Tuning a nanobody against a peptidyl-prolyl isomerase

The target is a eukaryotic peptidyl-prolyl cis-trans isomerase, an enzyme that helps the peptide bond before a proline switch between its two forms. The site spans a helical stretch from Lys35 to Ser51, the loop just after it, and a second loop from Gln95 to Val102 that leads to Asp104 on a strand.

Target sequence: MSEVRASHLLVKHQGSRRPASWRDPEGAVITKRSKAAALDELEAYREQIESGAVTFADLAAKVSDCSSAKHGGDLGFFGPGKMQKAFEDGAFALQVGEMSGVIDSDSGVHIILRTA

Starting nanobody: EVQLVESGGGLVQPGGSLRLSCAASGFTVLYNSVSWVRQAPGKGLEWIGRIRLNGSAIYNPSLKSLVTISRDNSKNTLYLQMNSLRAEDTATYYCARPKYRHGVTGTGLLGLAYWGQGTTVTVSS

Structure prediction before any mutation:
Amino acid sequence: MSEVRASHLLVKHQGSRRPASWRDPEGAVITKRSKAAALDELEAYREQIESGAVTFADLAAKVSDCSSAKHGGDLGFFGPGKMQKAFEDGAFALQVGEMSGVIDSDSGVHIILRTA
Amino acid sequence: EVQLVESGGGLVQPGGSLRLSCAASGFTVLYNSVSWVRQAPGKGLEWIGRIRLNGSAIYNPSLKSLVTISRDNSKNTLYLQMNSLRAEDTATYYCARPKYRHGVTGTGLLGLAYWGQGTTVTVSS
Repeated sequence: MSEVRASHLLVKHQGSRRPASWRDPEGAVITKRSKAAALDELEAYREQIESGAVTFADLAAKVSDCSSAKHGGDLGFFGPGKMQKAFEDGAFALQVGEMSGVIDSDSGVHIILRTA
Repeated sequence: EVQLVESGGGLVQPGGSLRLSCAASGFTVLYNSVSWVRQAPGKGLEWIGRIRLNGSAIYNPSLKSLVTISRDNSKNTLYLQMNSLRAEDTATYYCARPKYRHGVTGTGLLGLAYWGQGTTVTVSS
């Protein structure tokens, strides 16, 4: 079995399984954010990273709706069976240094960066 | 497996219009940005534009008035509408999708990794 190391940036929306986060503990924003709006935010974030204006880690620390934001979105090494299937498939398909397209999961919409 | 298949090319008279299709499989056009690119006979590749995730498009400024990019998410298909065609628009037209990397912009040809076979448009009297 192989492992990968990946970071992610999560944008939650009104359809997320748990529509609250460290940035929005009451869900006041997340419960009003449509999935379309979350996709718009996520694309803008990926574009900022692609342009070199910010690093993935710095942006994830500021805007990700996952607690991994405290570590720049880093989830560490993981192997098969450890993550939701859509996330696992997205992460294992990447080369090191590559970001994913949008990953749609019960948690919300993500982009993934494979770091190892 | 990621695949892109273009169709709808053919012969058209100057001043005419044509709509090209790009059928995607192995990924969804809703969650991935896809570009249109063309190559005239004996010329290099020319980026036409791409569709953003929100459904709006970004265009090569020199071609913006001639083309419209749209998509139908239910058919997982991207479209290129071309109007007021001229002889210089004769080309093979491709759709292509990038691999996303740090420091690689989402405009132009850079980073495009998955390509269709192309469809040929000939503009002639």

The structures and outcomes described here come from a computer model, so they are plausible predictions that no experiment has checked. Each step makes a mutation in the parent, meaning the best design so far, and is judged against it. Only mutations that rank higher are carried forward. Residues are numbered sequentially along each chain, not by an antibody scheme, and CDR1 to CDR3 are the nanobody's binding loops.

What does Y100Q do, trading an aromatic ring in CDR3 for an amide? The starting design has no reliable placement on the target, so the partners of its Tyr100 are unknown.

Prediction: The variant ranks lower, and the parent stays. It cannot be placed reliably either, so no contacts explain the drop.

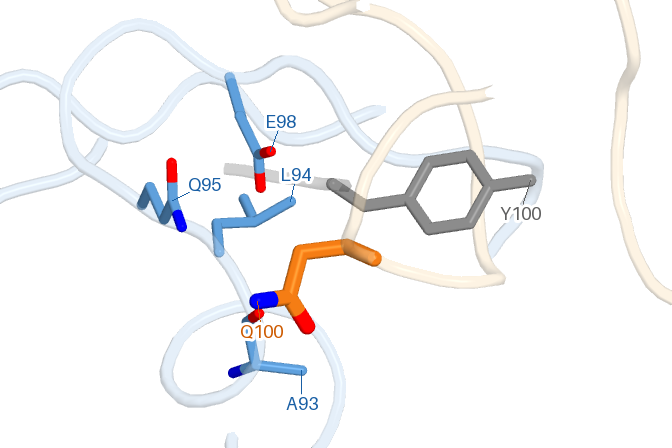
Y100Q with the two designs overlaid, the old side chain in gray, the new one in orange, and target residues Ala93, Leu94, Gln95 and Glu98 in blue. Dashes in these pictures mark polar contacts in a single prediction; the text counts only contacts that most of the models share.

What about Y31F, which keeps a ring in CDR1 and removes its hydroxyl? The contacts of the binder's Tyr31 are likewise unknown in this parent.

Prediction: This is expected to be a weaker binder. Its position remains uncertain, leaving only a hint that the hydroxyl is useful.

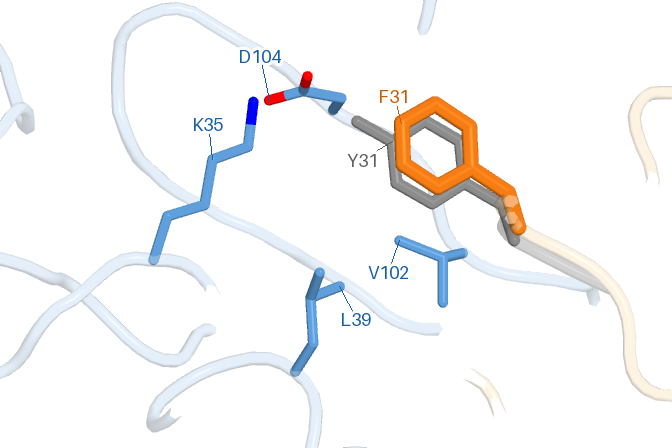
Y31F with target residues Lys35, Leu39, Val102 and Asp104.

How does Y100D fare? It puts a short, acidic side chain in place of CDR3's Tyr100, whose partners are still undefined.

Prediction: It ranks lower, again without a dependable pose. Neither glutamine nor aspartate stands in for tyrosine, which suggests that the ring matters.

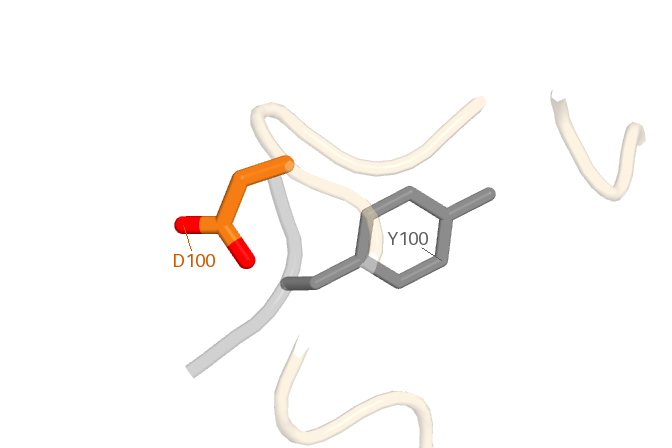
Y100D with the two designs overlaid and no target residue near enough to draw.

What happens with G103I, which adds a branched, hydrophobic side chain to CDR3? No contacts can be assigned to the parent's Gly103.

Prediction: A weaker binder is expected, and the complex stays ill-defined. Glycine may allow a loop shape or a close approach that isoleucine hinders.

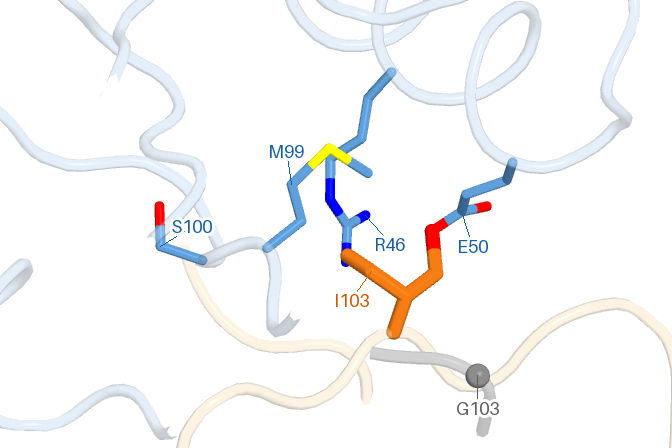
G103I with the two designs overlaid, beside target residues Arg46, Glu50, Met99 and Ser100.

What does L30E do, exchanging a hydrophobic CDR1 residue for an acid? What the parent's Leu30 touches, if anything, is unknown.

Prediction: The variant ranks higher and becomes the parent. The nanobody now takes a defined position on the target, yet its Glu30 makes no consistent contact there, so direct interactions do not explain the gain.

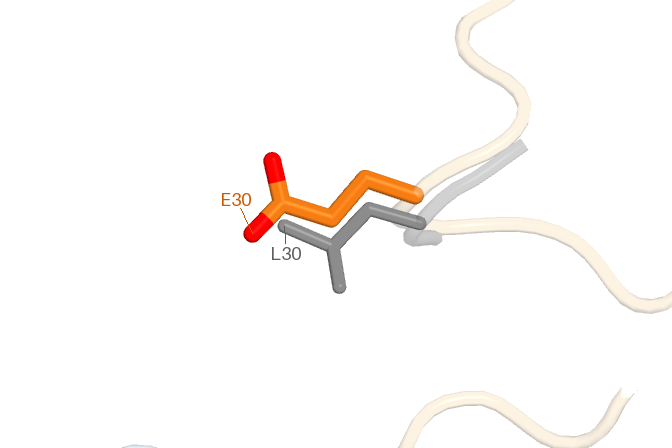
L30E, with no target residue near enough to draw.

How does R97Q compare with this new parent? It removes a positive charge at the base of CDR3, where Arg97 only grazes the target's Glu98.

Prediction: It ranks lower, and the pose becomes uncertain. So light a contact hardly accounts for that. The arginine may support the loop or offer a longer-range attraction to this acidic surface.

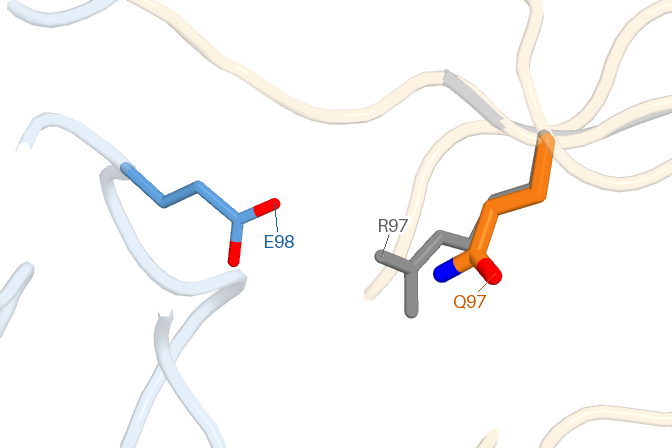
R97Q beside the target's Glu98.

What about the same exchange further along CDR3, R101Q? The binder's Arg101 hydrogen-bonds to the target's Gln95 and lies against its Glu98.

Prediction: This is expected to be a much weaker binder, with no reliable placement. Glutamine can form hydrogen bonds too, so the missing ingredient is probably arginine's reach or its positive charge beside a glutamate.

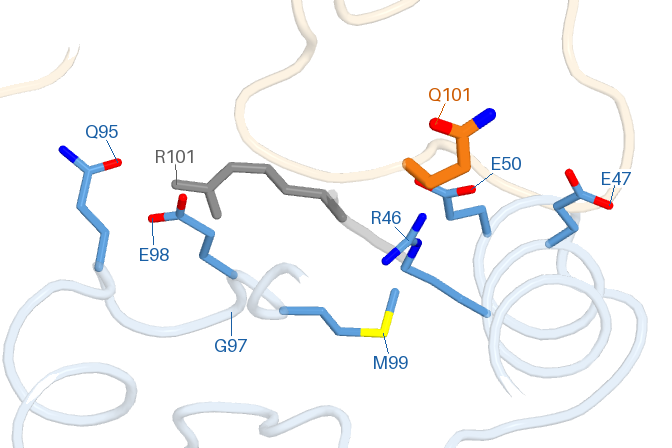
R101Q overlaid on the parent's pose, with target residues including Gln95, Gly97, Glu98 and Met99.

What does a hydrophobic residue at the base of CDR3 do, as in R97L? The parent's Arg97 has just its glancing contact with the target's Glu98.

Prediction: The design ranks lower, and its Leu97 makes no lasting contact with the target. Polar and hydrophobic replacements both fall short, consistent with a role for arginine's charge or shape.

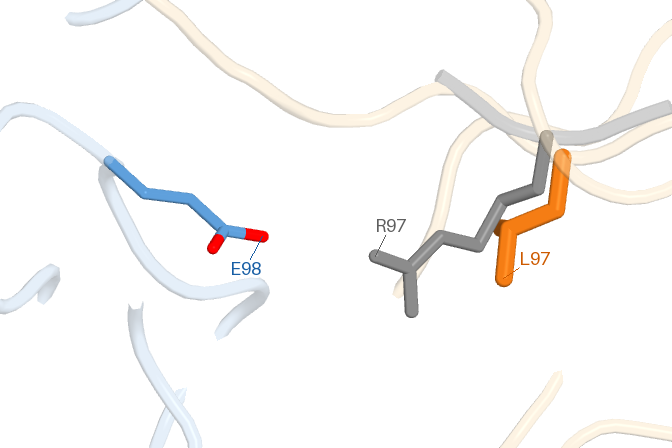
R97L beside the target's Glu98.

What comes of Y31N, which swaps a CDR1 ring for a small amide? In this parent, Tyr31 hydrogen-bonds to the target's Lys35 and Asp104 and nestles against its Leu39, Val102 and Asp104. The tyrosine's backbone also pairs with that of Val102.

Prediction: The variant ranks far lower and no longer settles in one place. Asparagine is probably too short to cover the hydrophobic patch and reach the charged pair. Together with Y31F, this suggests that both ring and hydroxyl contribute.

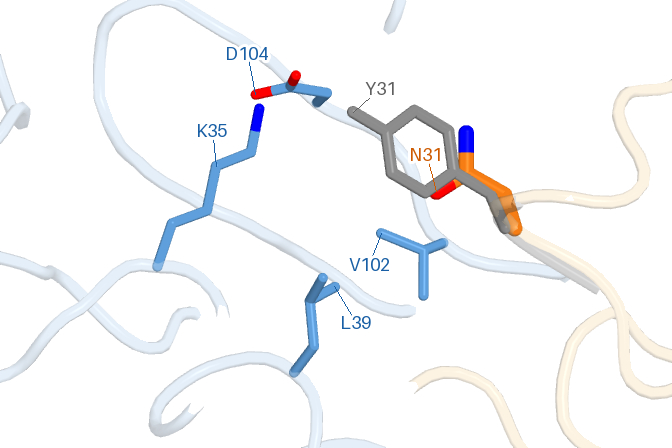
Y31N overlaid on the parent's pose, with target residues Lys35, Leu39, Val102 and Asp104.

How does N54S, a shorter polar side chain in CDR2, affect the design? The binder's Asn54 both hydrogen-bonds to and rests against Asp40 on the target's helix.

Prediction: A weaker binder is expected. The new Ser54 keeps a hydrogen bond to that aspartate but loses the packing, so serine may simply fit the space less well.

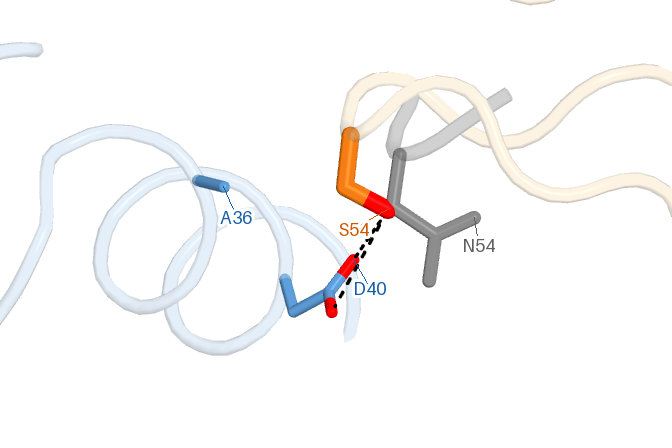
N54S with target residues Ala36 and Asp40.

What happens next door with L53K, which introduces a positive charge? The binder's Leu53 sits against the target's Glu43 and hydrogen-bonds to it through its own backbone.

Prediction: The variant ranks far lower and loses its defined pose. Lysine looks like a natural partner for glutamate, but the target's Leu39 and Val102 are also nearby. Burying a charge against those hydrophobic side chains is probably costly.

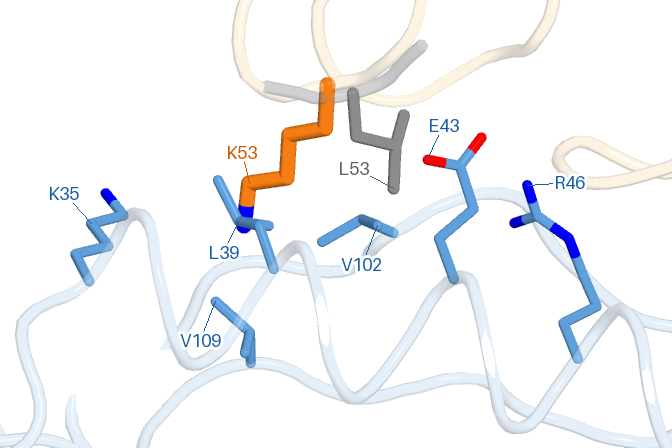
L53K overlaid on the parent's pose, with target residues including Leu39, Glu43, Arg46 and Val102.

How does L53R fare, with its broader, flatter charged group? It replaces the same leucine, which leans on the target's Glu43.

Prediction: This too is expected to be a much weaker binder, and its placement is uncertain. The spot seems to suit a compact hydrophobic residue, and the target's nearby Arg46 may also repel either positive side chain.

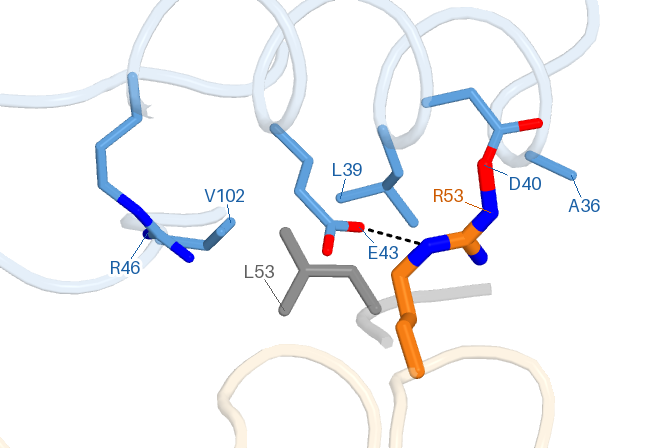
L53R with target residues including Leu39, Asp40, Glu43, Arg46 and Val102.

What does R101Y do, putting a large aromatic residue in CDR3? The parent's Arg101 has its hydrogen bond to the target's Gln95 and its contact with Glu98.

Prediction: It ranks far lower, with no dependable pose. Tyrosine offers bulk and a hydrogen-bonding tip, so those alone are apparently not enough, which points again to arginine's charge or geometry.

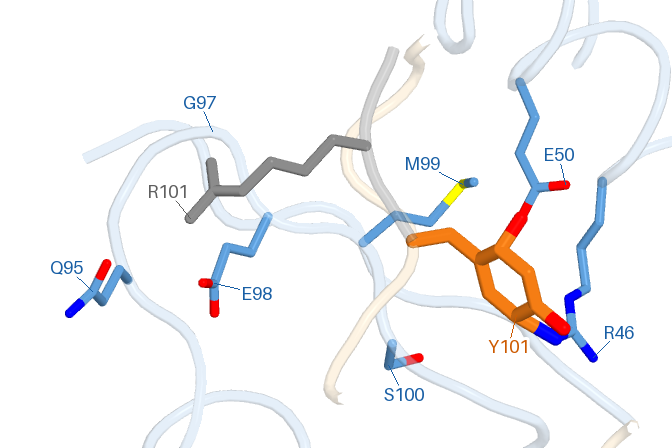
R101Y with target residues including Gln95, Gly97, Glu98 and Met99.

What about G106S, which adds a small polar side chain later in CDR3? The binder's Gly106 has no regular partner on the target.

Prediction: This is expected to be a stronger binder, and it becomes the parent, carrying L30E/G106S. The new Ser106 hydrogen-bonds to the target's Glu50, and the binder's Arg101 now also rests against the target's Gly97. A hydroxyl is a good donor for a carboxylate, and the added bond probably helps tie CDR3 to the end of the helix.

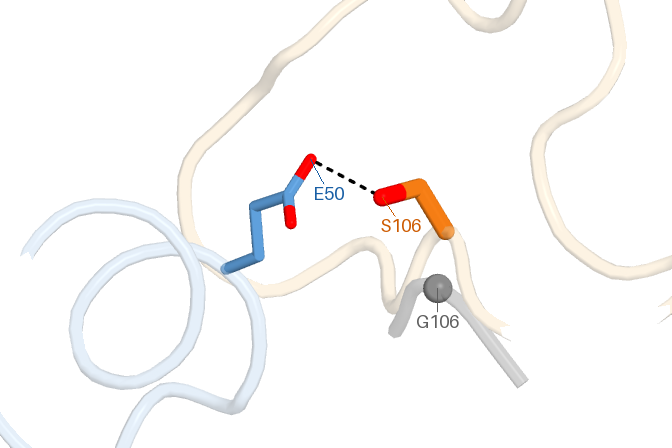
G106S beside the target's Glu50.

How does N32D compare, turning a CDR1 amide into an acid of similar size? The binder's Asn32 only brushes the target's Gly101.

Prediction: The design ranks lower. Its Asp32 makes the same faint contact, while the binder's Arg101 loses touch with the target's Gly97. The local contacts explain little, though a negative charge this close to a largely acidic site may be unfavorable.

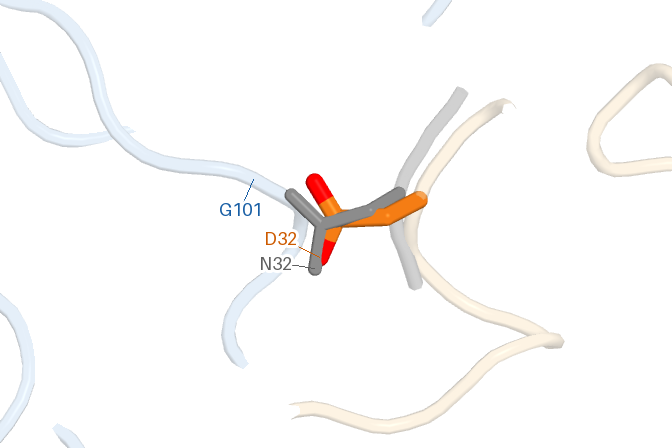
N32D beside the target's Gly101.

What happens with Y100I, which is hydrophobic but has no ring? In this parent, Tyr100 lies across the target's Arg46, Met99, Ser100 and Gly101, and its backbone hydrogen-bonds to that of Met99.

Prediction: A much weaker binder is expected, and the complex becomes ill-defined. A flat ring can lie along an arginine and a stretch of backbone in a way that branched isoleucine probably cannot. That reading also fits the earlier results for glutamine and aspartate.

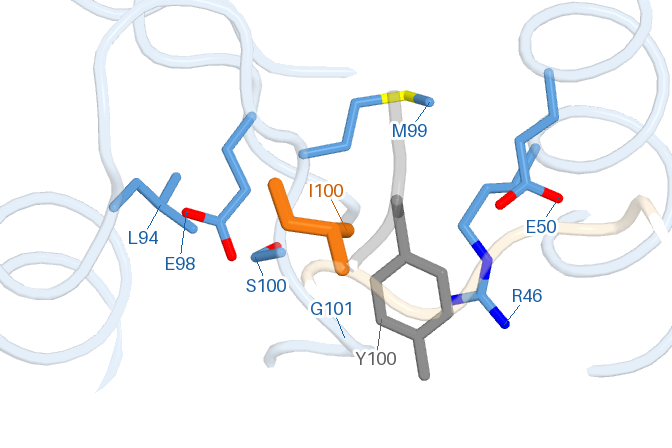
Y100I overlaid on the parent's pose, with target residues including Arg46, Met99, Ser100 and Gly101.

What does a small polar residue do in R101S? The parent's Arg101 now hydrogen-bonds to the target's Gln95 and the backbone of its Val96, while lying against Gly97 and Glu98.

Prediction: The variant ranks far lower and cannot be placed reliably. Serine is likely too short to reach these partners. Neutral replacements of three different sizes all cost a great deal, suggesting that this loop of the target calls for a long, positive side chain.

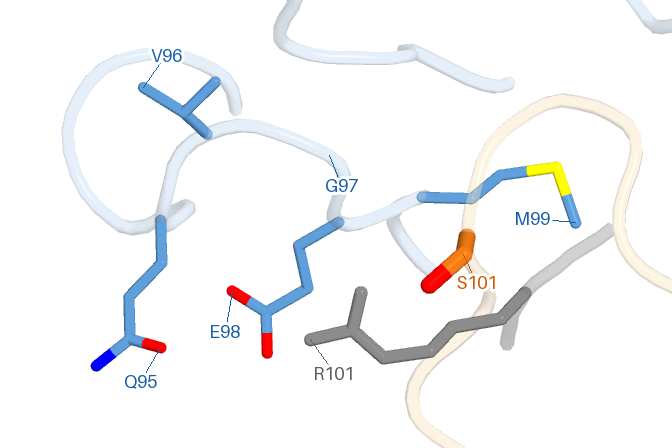
R101S with target residues Gln95, Val96, Gly97, Glu98 and Met99.

How does T105P fare, introducing a proline into CDR3? The binder's Thr105 makes only light contact with the target's Glu50 and Ser51.

Prediction: This is expected to be a much stronger binder, and the mutation is kept. The new Pro105 merely grazes the target's Glu50. Elsewhere, the binder's Asn54 and Arg101 lose their packing against the target's Asp40 and Gly97, respectively, so contacts do not explain the gain. Proline restricts the backbone, and it may hold CDR3 in a shape that lets its neighbors hydrogen-bond to the end of the helix.

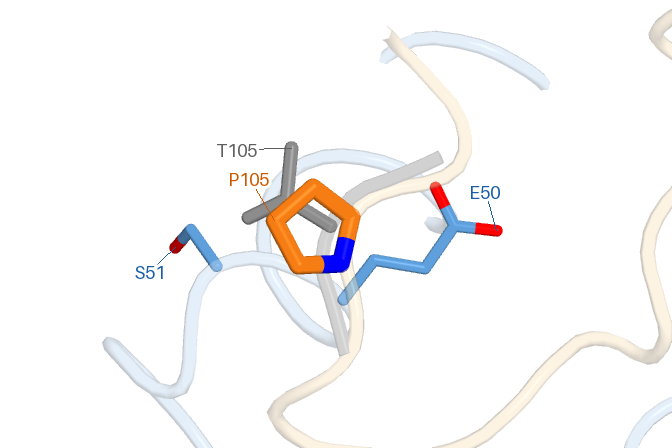
T105P with target residues Glu50 and Ser51.

The best design overall is L30E/T105P/G106S. It ranks far higher than the start, and its predicted interface is well defined.

Final nanobody: EVQLVESGGGLVQPGGSLRLSCAASGFTVEYNSVSWVRQAPGKGLEWIGRIRLNGSAIYNPSLKSLVTISRDNSKNTLYLQMNSLRAEDTATYYCARPKYRHGVPSTGLLGLAYWGQGTTVTVSS

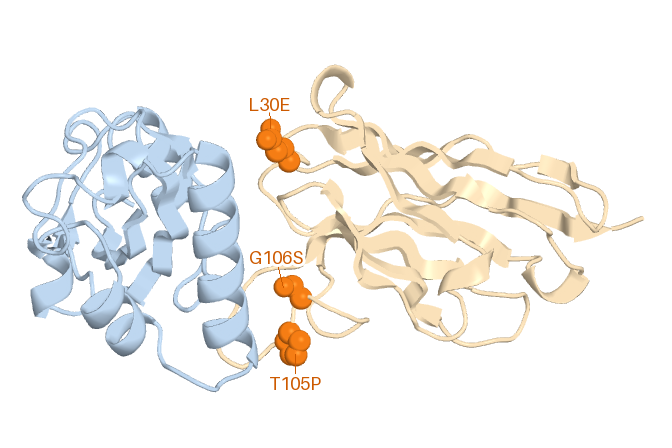
The whole final complex, with the target in pale blue, the nanobody in pale orange and the side chains of L30E/T105P/G106S as orange spheres.

What does this target want from a binder? The predictions favor two tyrosines as anchors. The binder's Tyr31 covers the target's Leu39 and Val102 while hydrogen-bonding to Lys35 and Asp104, and the binder's Tyr100 lies over the target's Arg46 and Met99 to Gly101. They also favor arginine at binder position 101, reaching the target's Gln95, Val96 and Glu98, and a hydrophobic leucine at position 53, against the target's Leu39, Glu43 and Val102. The binder's Arg50 forms salt bridges with the target's Glu43 and Glu47 in the final model, though no step tests it.

In CDR3, the backbones of Gly103 and Val104 hydrogen-bond to the end of the target's helix. Here the predictions favor glycine at 103, proline at 105 and a serine at 106 that reaches the target's Glu50. They also prefer keeping the binder's Asn54 and Arg97, and glutamate over leucine at position 30, although that residue has no lasting partner. They argue against removing either anchoring ring or the hydroxyl of Tyr31, neutralizing Arg101, adding bulk at 103, and placing an acid at 32 or a positive charge at 53, even with a target glutamate close by.